The surface that the binder covered on the ATP synthase epsilon chain of Paramagnetospirillum magneticum had two parts: a sheet of strands and loops, with exposed hydrophobic and acidic side chains, and a neighboring helical stretch rich in basic residues. Every structure and binding outcome described here came from computation rather than experiment.

Target sequence: MAEKIQFELVSPAKLLVSSKVDMVVVPGAEGDFGALALHAPMITTVRPGVIDIHDGGKVSSSVFVAGGFAEVNEERITVLAEEAIPVGELTAEMAEARKKAAKEALDDAKSDRDKAHAGRLMLVAEAMAAAVA

Starting binder sequence: SEEEKVSKRALFRLLKSLFSSGDDEEVEKEFKEEILNDPEFQKFLKSLDKEEFKEILSALLEVYFSDDRKEELKKASELIKKAFKKYKEKQ

This is the structural model for those sequences.
């Protein structure tokens, strides 16, 4: 008997999702993981990539996240994301713009910290391009 | 609002988790005593606008992406402490 889990997806701009779902598949630090009801408590980072929301025995929707954190417990999964965009709203033009901005940031980076930040921007751009494809 | 409540509660839990990881016990103890245990801190989190919330979240992500987690944890602590002290001065 499958129980539903409360899923909350939050960015600085808004609360994007708040609903009970069958499962959420999240791009975690050590690989994709599924969050189900009664999961042992944990917190982990979320790589740039796509969250698949499963409801009704299928992937009901997918959301691109630019990275963030996931907190999972027995009752809910909460994802705090820097950005979150429904996959249906992504375009190749958006992904290309992100790649260009990331390349410019890398070219302009002077400190190790700036280079690391630019690297993170490139990972976001690459993940967005993959989500569009 | 419900958005603010969920977002700020999640951020607070993330801060508690990150500053209990064991990466830098001295920084973590100081942050807990000066920041997390201060009853005004949750009011400060509720006061964050979108840009401030984004800045804090980005700083926490740098901890995980950095080769030097200890140094980045210090920087994140200093960023938050500075912002919180400025908030308290305006109260």
């Amino acid at each position: 008997m499958a129980e539903k889990i409360q899923f909350e997806l939050v960015s600085p701009a808004k609360l994007l999702v708040s609903s009970k779902v069958d499962m959420v598949v999240v791009p975690g630090a050590e690989g994709d993981f599924g969050a189900l009801a009664l999961h042992a408590p944990m917190i982990t980072t979320v790589r740039p990539g796509v969250i698949d929301i499963h409801d009704g025995g299928k992937v009901s929707s997918s959301v691109f996240v630019a990275g963030g954190f996931a907190e999972v417990n027995e009752e809910r999964i909460t994802v705090l994301a820097e950005e979150a965009i429904p996959v249906g709203e992504l375009t190749a033009e958006m992904a290309e713009a992100r790649k260009k901005a990331a390349k410019e940031a890398l070219d302009d980076a002077k400190s190790d910290r700036d280079k690391a930040h630019a690297g993170r921007l490139m990972l976001v751009a690459e993940a967005m391009a993959a989500a569009v494809a | 609002s419900e958005e603010e409540k969920v977002s700020k509660r999640a951020l607070f839990r993330l801060l508690k988790s990150l500053f209990s990881s064991g990466d830098d016990e001295e920084v973590e103890k100081e942050f807990k005593e000066e920041i997390l245990n201060d009853p005004e801190f949750q009011k400060f989190l509720k006061s964050l606008d979108k840009e401030e919330f984004k800045e804090i979240l980005s700083a926490l992500l740098e901890v995980y992406f950095s080769d030097d987690r200890k140094e980045e944890l210090k920087k994140a602590s200093e960023l938050i402490k500075k912002a919180f002290k400025k908030y308290k001065e305006k109260q």

The 91-residue minibinder laid helix 1 across the target's strands. Its helix 4 ran from target P12 past F69 to H117 and R120, and helix 5 approached target R113.

The E62A mutant was predicted to bind far less strongly than the starting design. In helix 4, E62 had formed a hydrogen bond with target H117 and a salt bridge with R120. Alanine could supply neither, which probably explained why no reliable complex emerged.

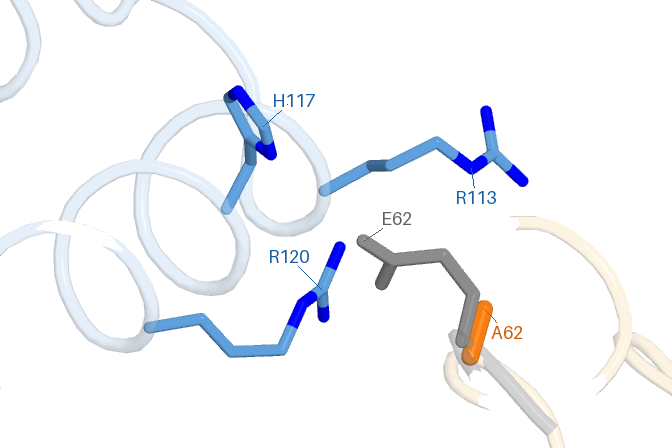
E62A is shown with target R113, H117 and R120, with the old side chain gray, the new one orange and target residues blue. Dashes in these pictures mark polar contacts in a single prediction; the text follows the consensus of the predictions, so the two can differ.

Predicted binding by the R13Y mutant trailed that of the starting design. R13, in helix 1, had rested against target E71 and paired with its charge. The mutant's position on the target was uncertain, but tyrosine necessarily gave up that salt bridge.

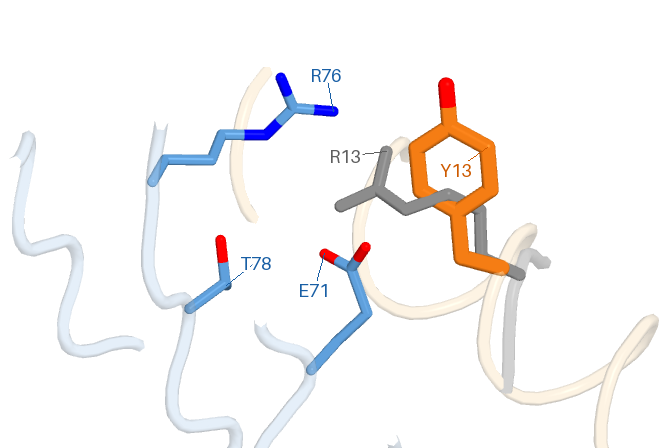
R13Y is shown with target E71, R76 and T78.

L11F+K50W+F53E+L60M counted as a predicted loss for binding, with no dependable placement. Binder L11 had grazed target L80, K50 had met P12 and A13, F53 had covered P12 and L80, and L60 had touched F69. Putting a charge on the nonpolar patch beneath F53 was a plausible cause, although the four replacements could not be separated.

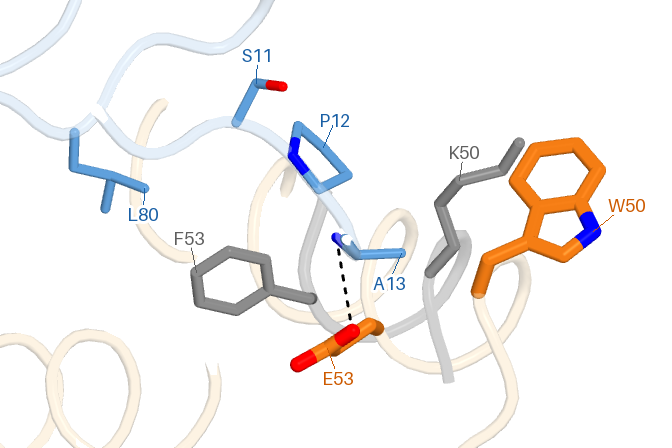
K50W and F53E are shown with target S11, P12, A13 and L80.

The L61R mutant was expected to bind far less strongly than the starting design. L61, in helix 4, had nestled against target G68, F69 and E82. No convincing complex formed in the model, suggesting that a long, charged side chain fitted this snug site poorly, even with a glutamate nearby.

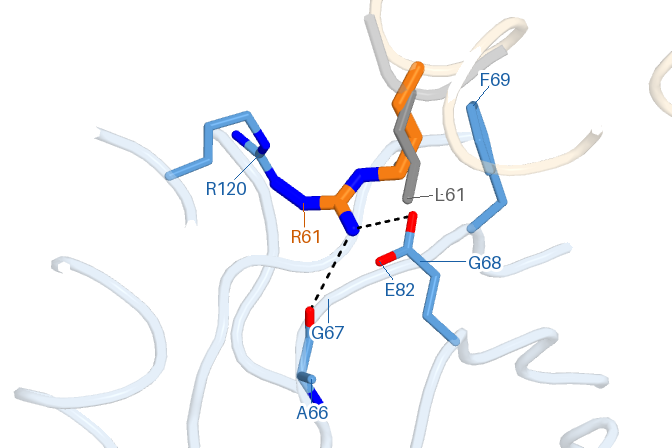
L61R is shown with target G67, G68, F69, E82 and R120.

Modelled binding by L14F+E72K fell far short of the starting design's, and the binder could not be placed with confidence. Binder L14 had contacted target I43 and F69, while E72 had paired with R113. The larger ring might have crowded the sheet, or the lysine might have repelled the arginine.

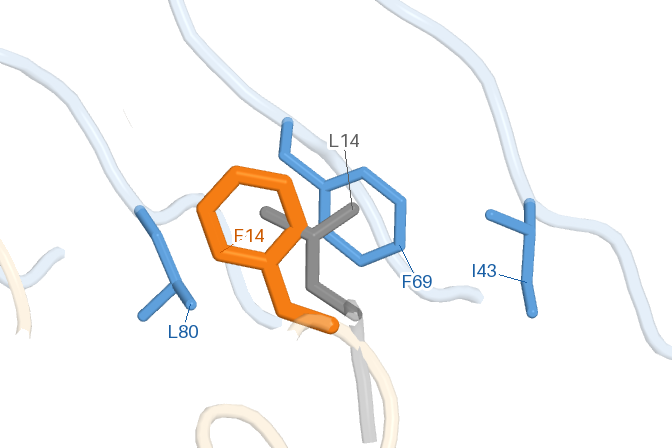
L14F is shown with target I43, F69 and L80.

E3N was judged neutral for predicted binding. Near the start of helix 1, asparagine leaned on target L15 as glutamate had, so this contact apparently needed no negative charge.

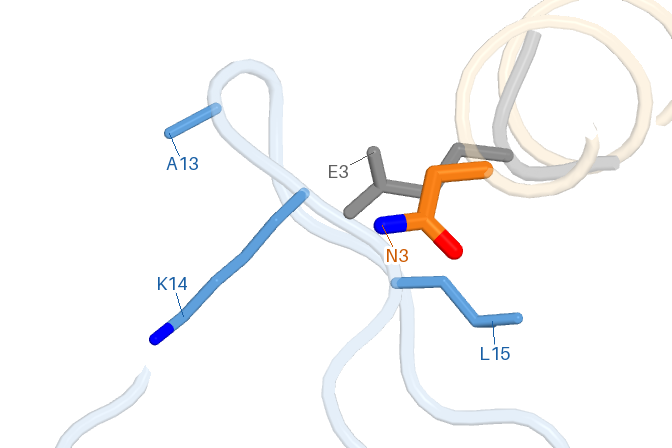
E3N is shown with target A13, K14 and L15.

The E72Q mutant was predicted to bind far more strongly than the starting design and became the best design so far. E72, in helix 5, lost its salt bridge with target R113, and glutamine made no lasting contact. Elsewhere, binder R13 gained a salt bridge with target E8 and a hydrogen bond to T78, S7 bonded to the backbone of target S11, and K75 no longer sat near the like charge of R113. The benefit therefore seemed indirect, arising from how the whole binder settled.

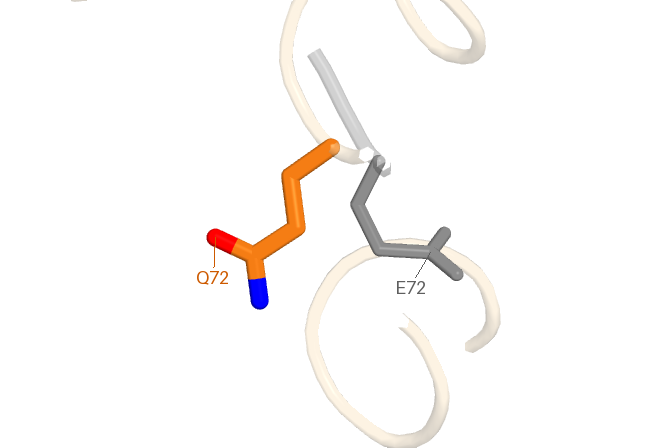
E72Q is shown with the old binder laid onto the new pose and no target residue close enough to draw.

Computed binding by the R13W mutant lagged far behind that of the best design so far. Tryptophan touched target I43 and hydrogen-bonded to E71, but surrendered arginine's links to E8 and T78. Binder L14 and L18 also lost contact with I43. As with tyrosine, an aromatic ring seemed a poor substitute for a positive charge beside these acidic residues.

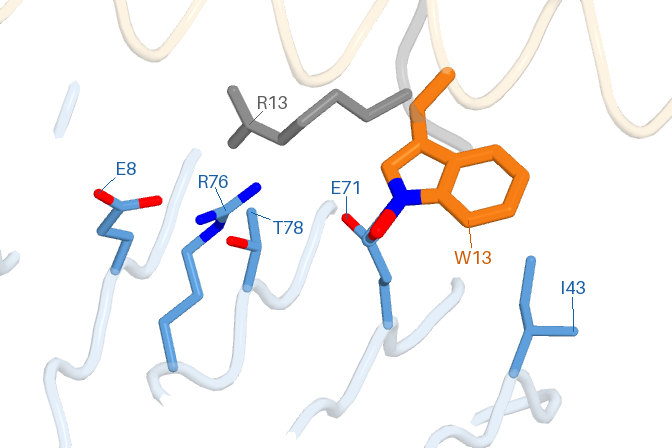
R13W is shown with target E8, I43, E71, R76 and T78.

E3Q+E62D ranked as a predicted gain for binding and became the best design so far. Binder residue 3 moved from target L15 to K14. The shorter D62 preserved the bonds to target H117 and R120 and added a salt bridge with R113, while binder S58 gained hydrogen bonds to R120. Retaining an acid evidently suited this basic patch, though neither replacement was tested alone.

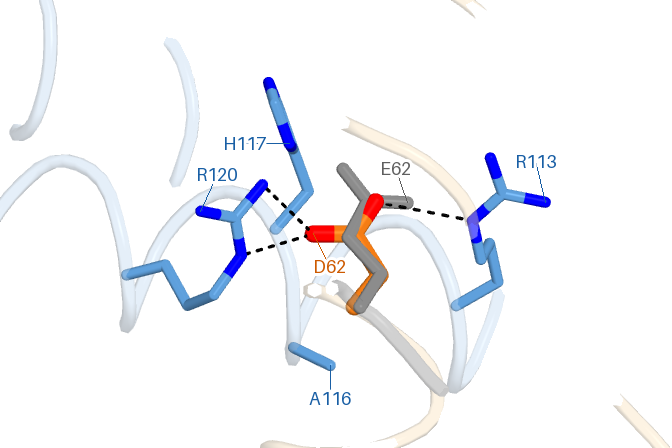
E62D is shown with target R113, A116, H117 and R120.

The V6I+A10V mutant was expected to bind about as strongly as the best design so far and was set aside. In helix 1, I6 extended its contacts from target L15 to E8 and V10. Valine at binder position 10 sat against target E71, T78 and L80, where alanine had scarcely reached the sheet. However, the binder shifted and lost its S7 hydrogen bond and R13's salt bridge with target E8, perhaps cancelling the gain.

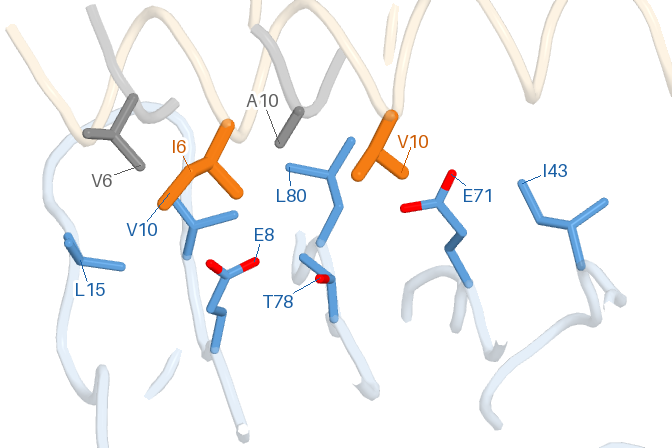
A10V and V6I are shown with target E8, V10, L15, E71, T78 and L80.

Predicted binding by S7F+R13I+L60F+Y64V was far below that of the best design so far. Binder F7 spread over target V10, S11, P12 and L80 in place of serine's hydrogen bond. I13 forfeited the salt bridges with target E8 and E71, F60 stayed on F69, and V64 lost tyrosine's contact with T45. The result agreed with earlier losses at position 13 but could not be assigned to it alone.

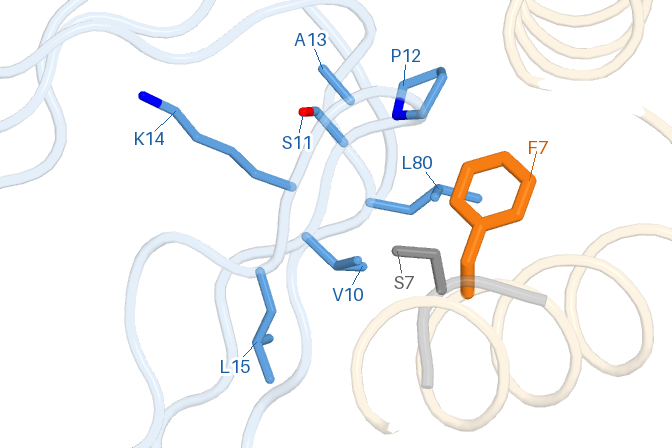
S7F is shown with target V10, S11, P12 and L80.

K75F was a setback for predicted binding. In helix 5, lysine had made no persistent contact, whereas phenylalanine lay against target R113. Meanwhile, binder S7, L11 and R13 lost contacts with target S11, L80 and E8, respectively, which may have outweighed that addition.

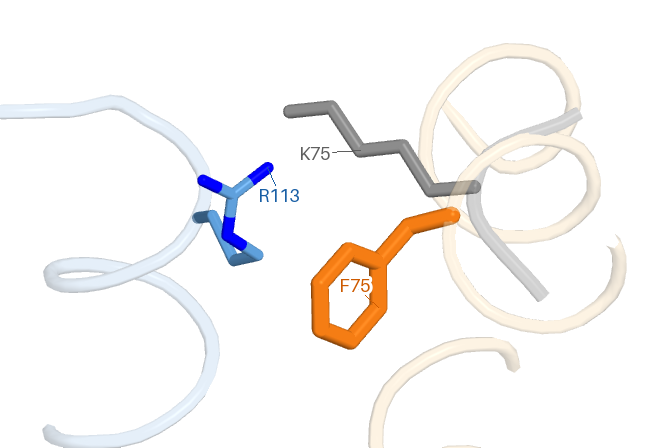
K75F is shown with target R113, the old binder being laid onto the new pose.

The V6M+F65Y mutant was modelled as binding about as strongly as the best design so far and was not retained. Binder M6 still touched target L15, and Y65 covered A116, G119, R120 and L123 just as phenylalanine had. Binder D62 lost its salt bridge with R113 at little apparent cost.

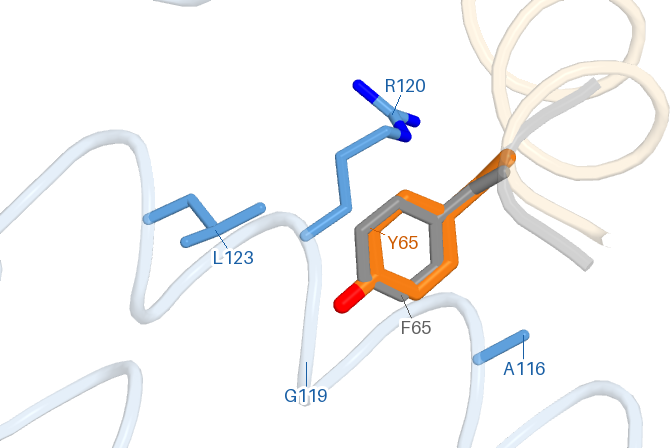
F65Y is shown with target A116, G119, R120 and L123.

Predicted binding by A10V+L14A+K50L+A83L surpassed that of the best design so far, and all four replacements were carried forward. Binder V10 again met target E71, T78 and L80, while the smaller A14 still touched I43 and F69. L50 added target P12 to lysine's contact with A13, and residue 83 remained off the interface. The binder shifted, with Q3 bonding to the backbone of target S11. Growing one side chain while shrinking another a helical turn away may have seated helix 1 better, but no mutant isolated that pair.

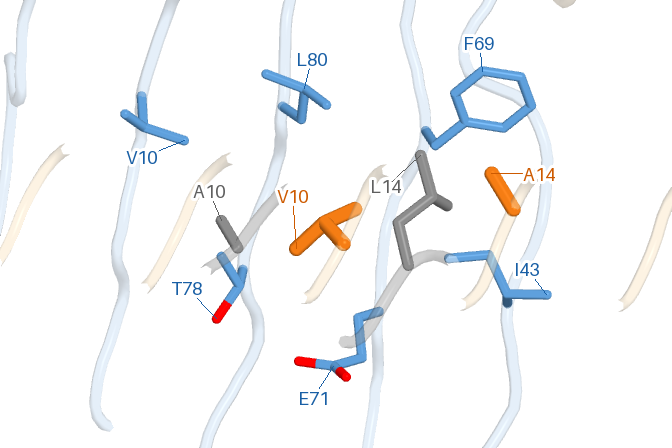
A10V and L14A are shown with target V10, I43, F69, E71, T78 and L80.

F53V+S66K amounted to a predicted loss for binding. In helix 4, valine kept phenylalanine's contact with target P12 but no longer reached L80. K66, in the following loop, rested on target A116, which serine had only brushed. Binder Q3 also lost its bonds to the target backbone. Thinner hydrophobic coverage was a likely, though unproven, cause.

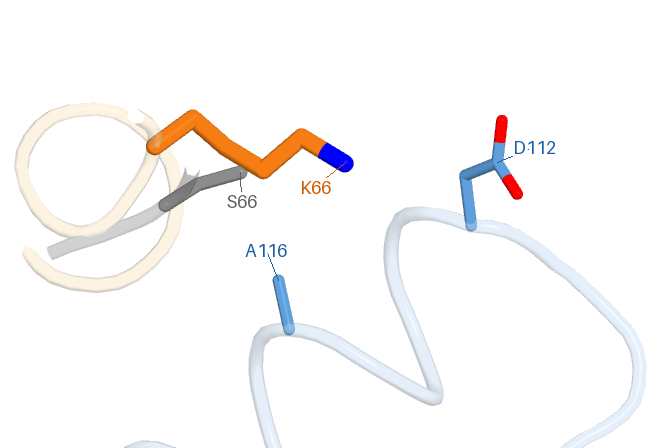
S66K is shown with target D112 and A116.

The S7D+R13K mutant was expected to bind less strongly than the best design so far. Binder residue 7 exchanged contact with target V10 for a hydrogen bond to the A13 backbone, and K13 kept the salt bridge with target E71. Nearby, binder R9 lost its pairing with target E8, and Q3 its bond to P12. Conserving the charge at position 13 was thus insufficient in this combination.

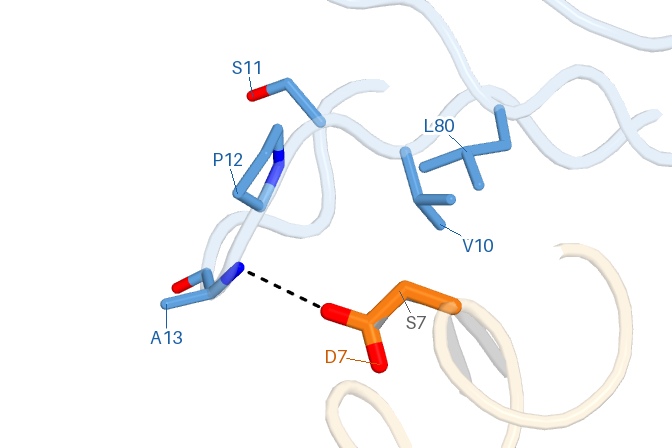
S7D is shown with target V10, S11, P12, A13 and L80.

Computed binding by I35V+L50E resembled that of the best design so far, which stayed unchanged. Binder residue 35, in helix 2, lay away from the target. E50 touched target P12 and A13 as leucine had, implying that this position did not require a hydrophobic residue.

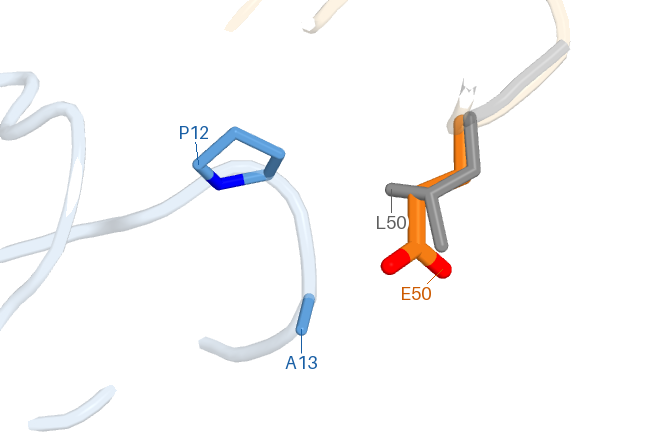
L50E is shown with target P12 and A13.

R9Q+V10F+K75D+E78Y registered as a large predicted loss for binding. Binder Q9 abandoned arginine's salt bridges with target E8 and E71 and its hydrogen bond to T78. F10 pressed on a broader area than valine had, including target I43 and F69. In helix 5, D75 stayed against target R113, but Y78 lost glutamate's salt bridge to it. The ring's extra contacts did not compensate and may themselves have crowded the sheet.

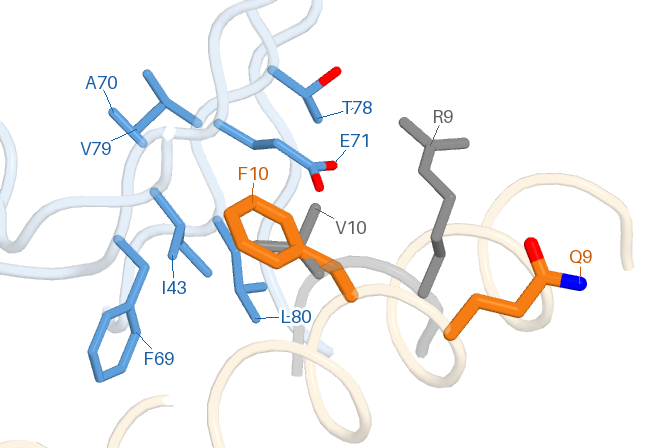
V10F and R9Q are shown with target I43, F69, E71, T78 and L80.

The K75E+E78K mutant was predicted to bind about as strongly as the best design so far and was not adopted. Binder residue 75 remained against target R113, while binder residues 78 and 71 both lost salt bridges to it. These helix 5 pairings appeared dispensable.

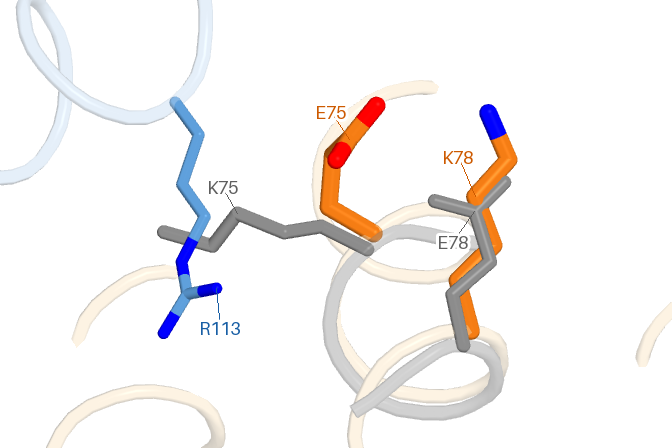
K75E and E78K are shown with target R113.

The best design overall carried E3Q+A10V+L14A+K50L+E62D+E72Q+A83L. It had a confidently modelled interface and far better predicted binding than the start.

Final binder sequence: SEQEKVSKRVLFRALKSLFSSGDDEEVEKEFKEEILNDPEFQKFLKSLDLEEFKEILSALLDVYFSDDRKEQLKKASELIKKLFKKYKEKQ

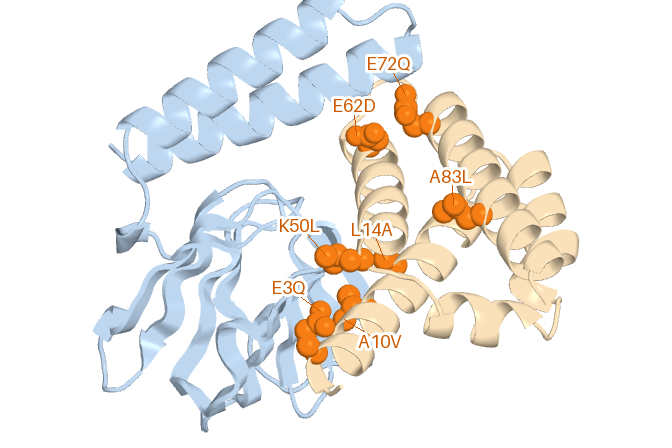
The whole final complex is shown with the target pale blue, the binder pale orange and side chains that differ from the start as orange spheres.

The predictions favored a hydrophobic center flanked by matched charges. Binder F53, L57, L60, L61 and Y64 covered the patch around target P12, F69 and L80, joined by compact side chains at positions 10 and 14. On one flank, binder R9 and R13 faced target E8 and E71. On the other, an acid at binder position 62 engaged target H117 and R120. Neutral glutamine was preferred at binder position 72, whereas positions 3, 6 and 50 tolerated variety.

The predictions argued against removing the acid at 62, placing arginine at 61, or putting aromatic rings at 13 or 75. Less certainly, because the evidence came from combined replacements, they disfavored large rings at 10 and 14 and a small or charged residue at 53. Salt bridges to target R113 offered no dependable advantage.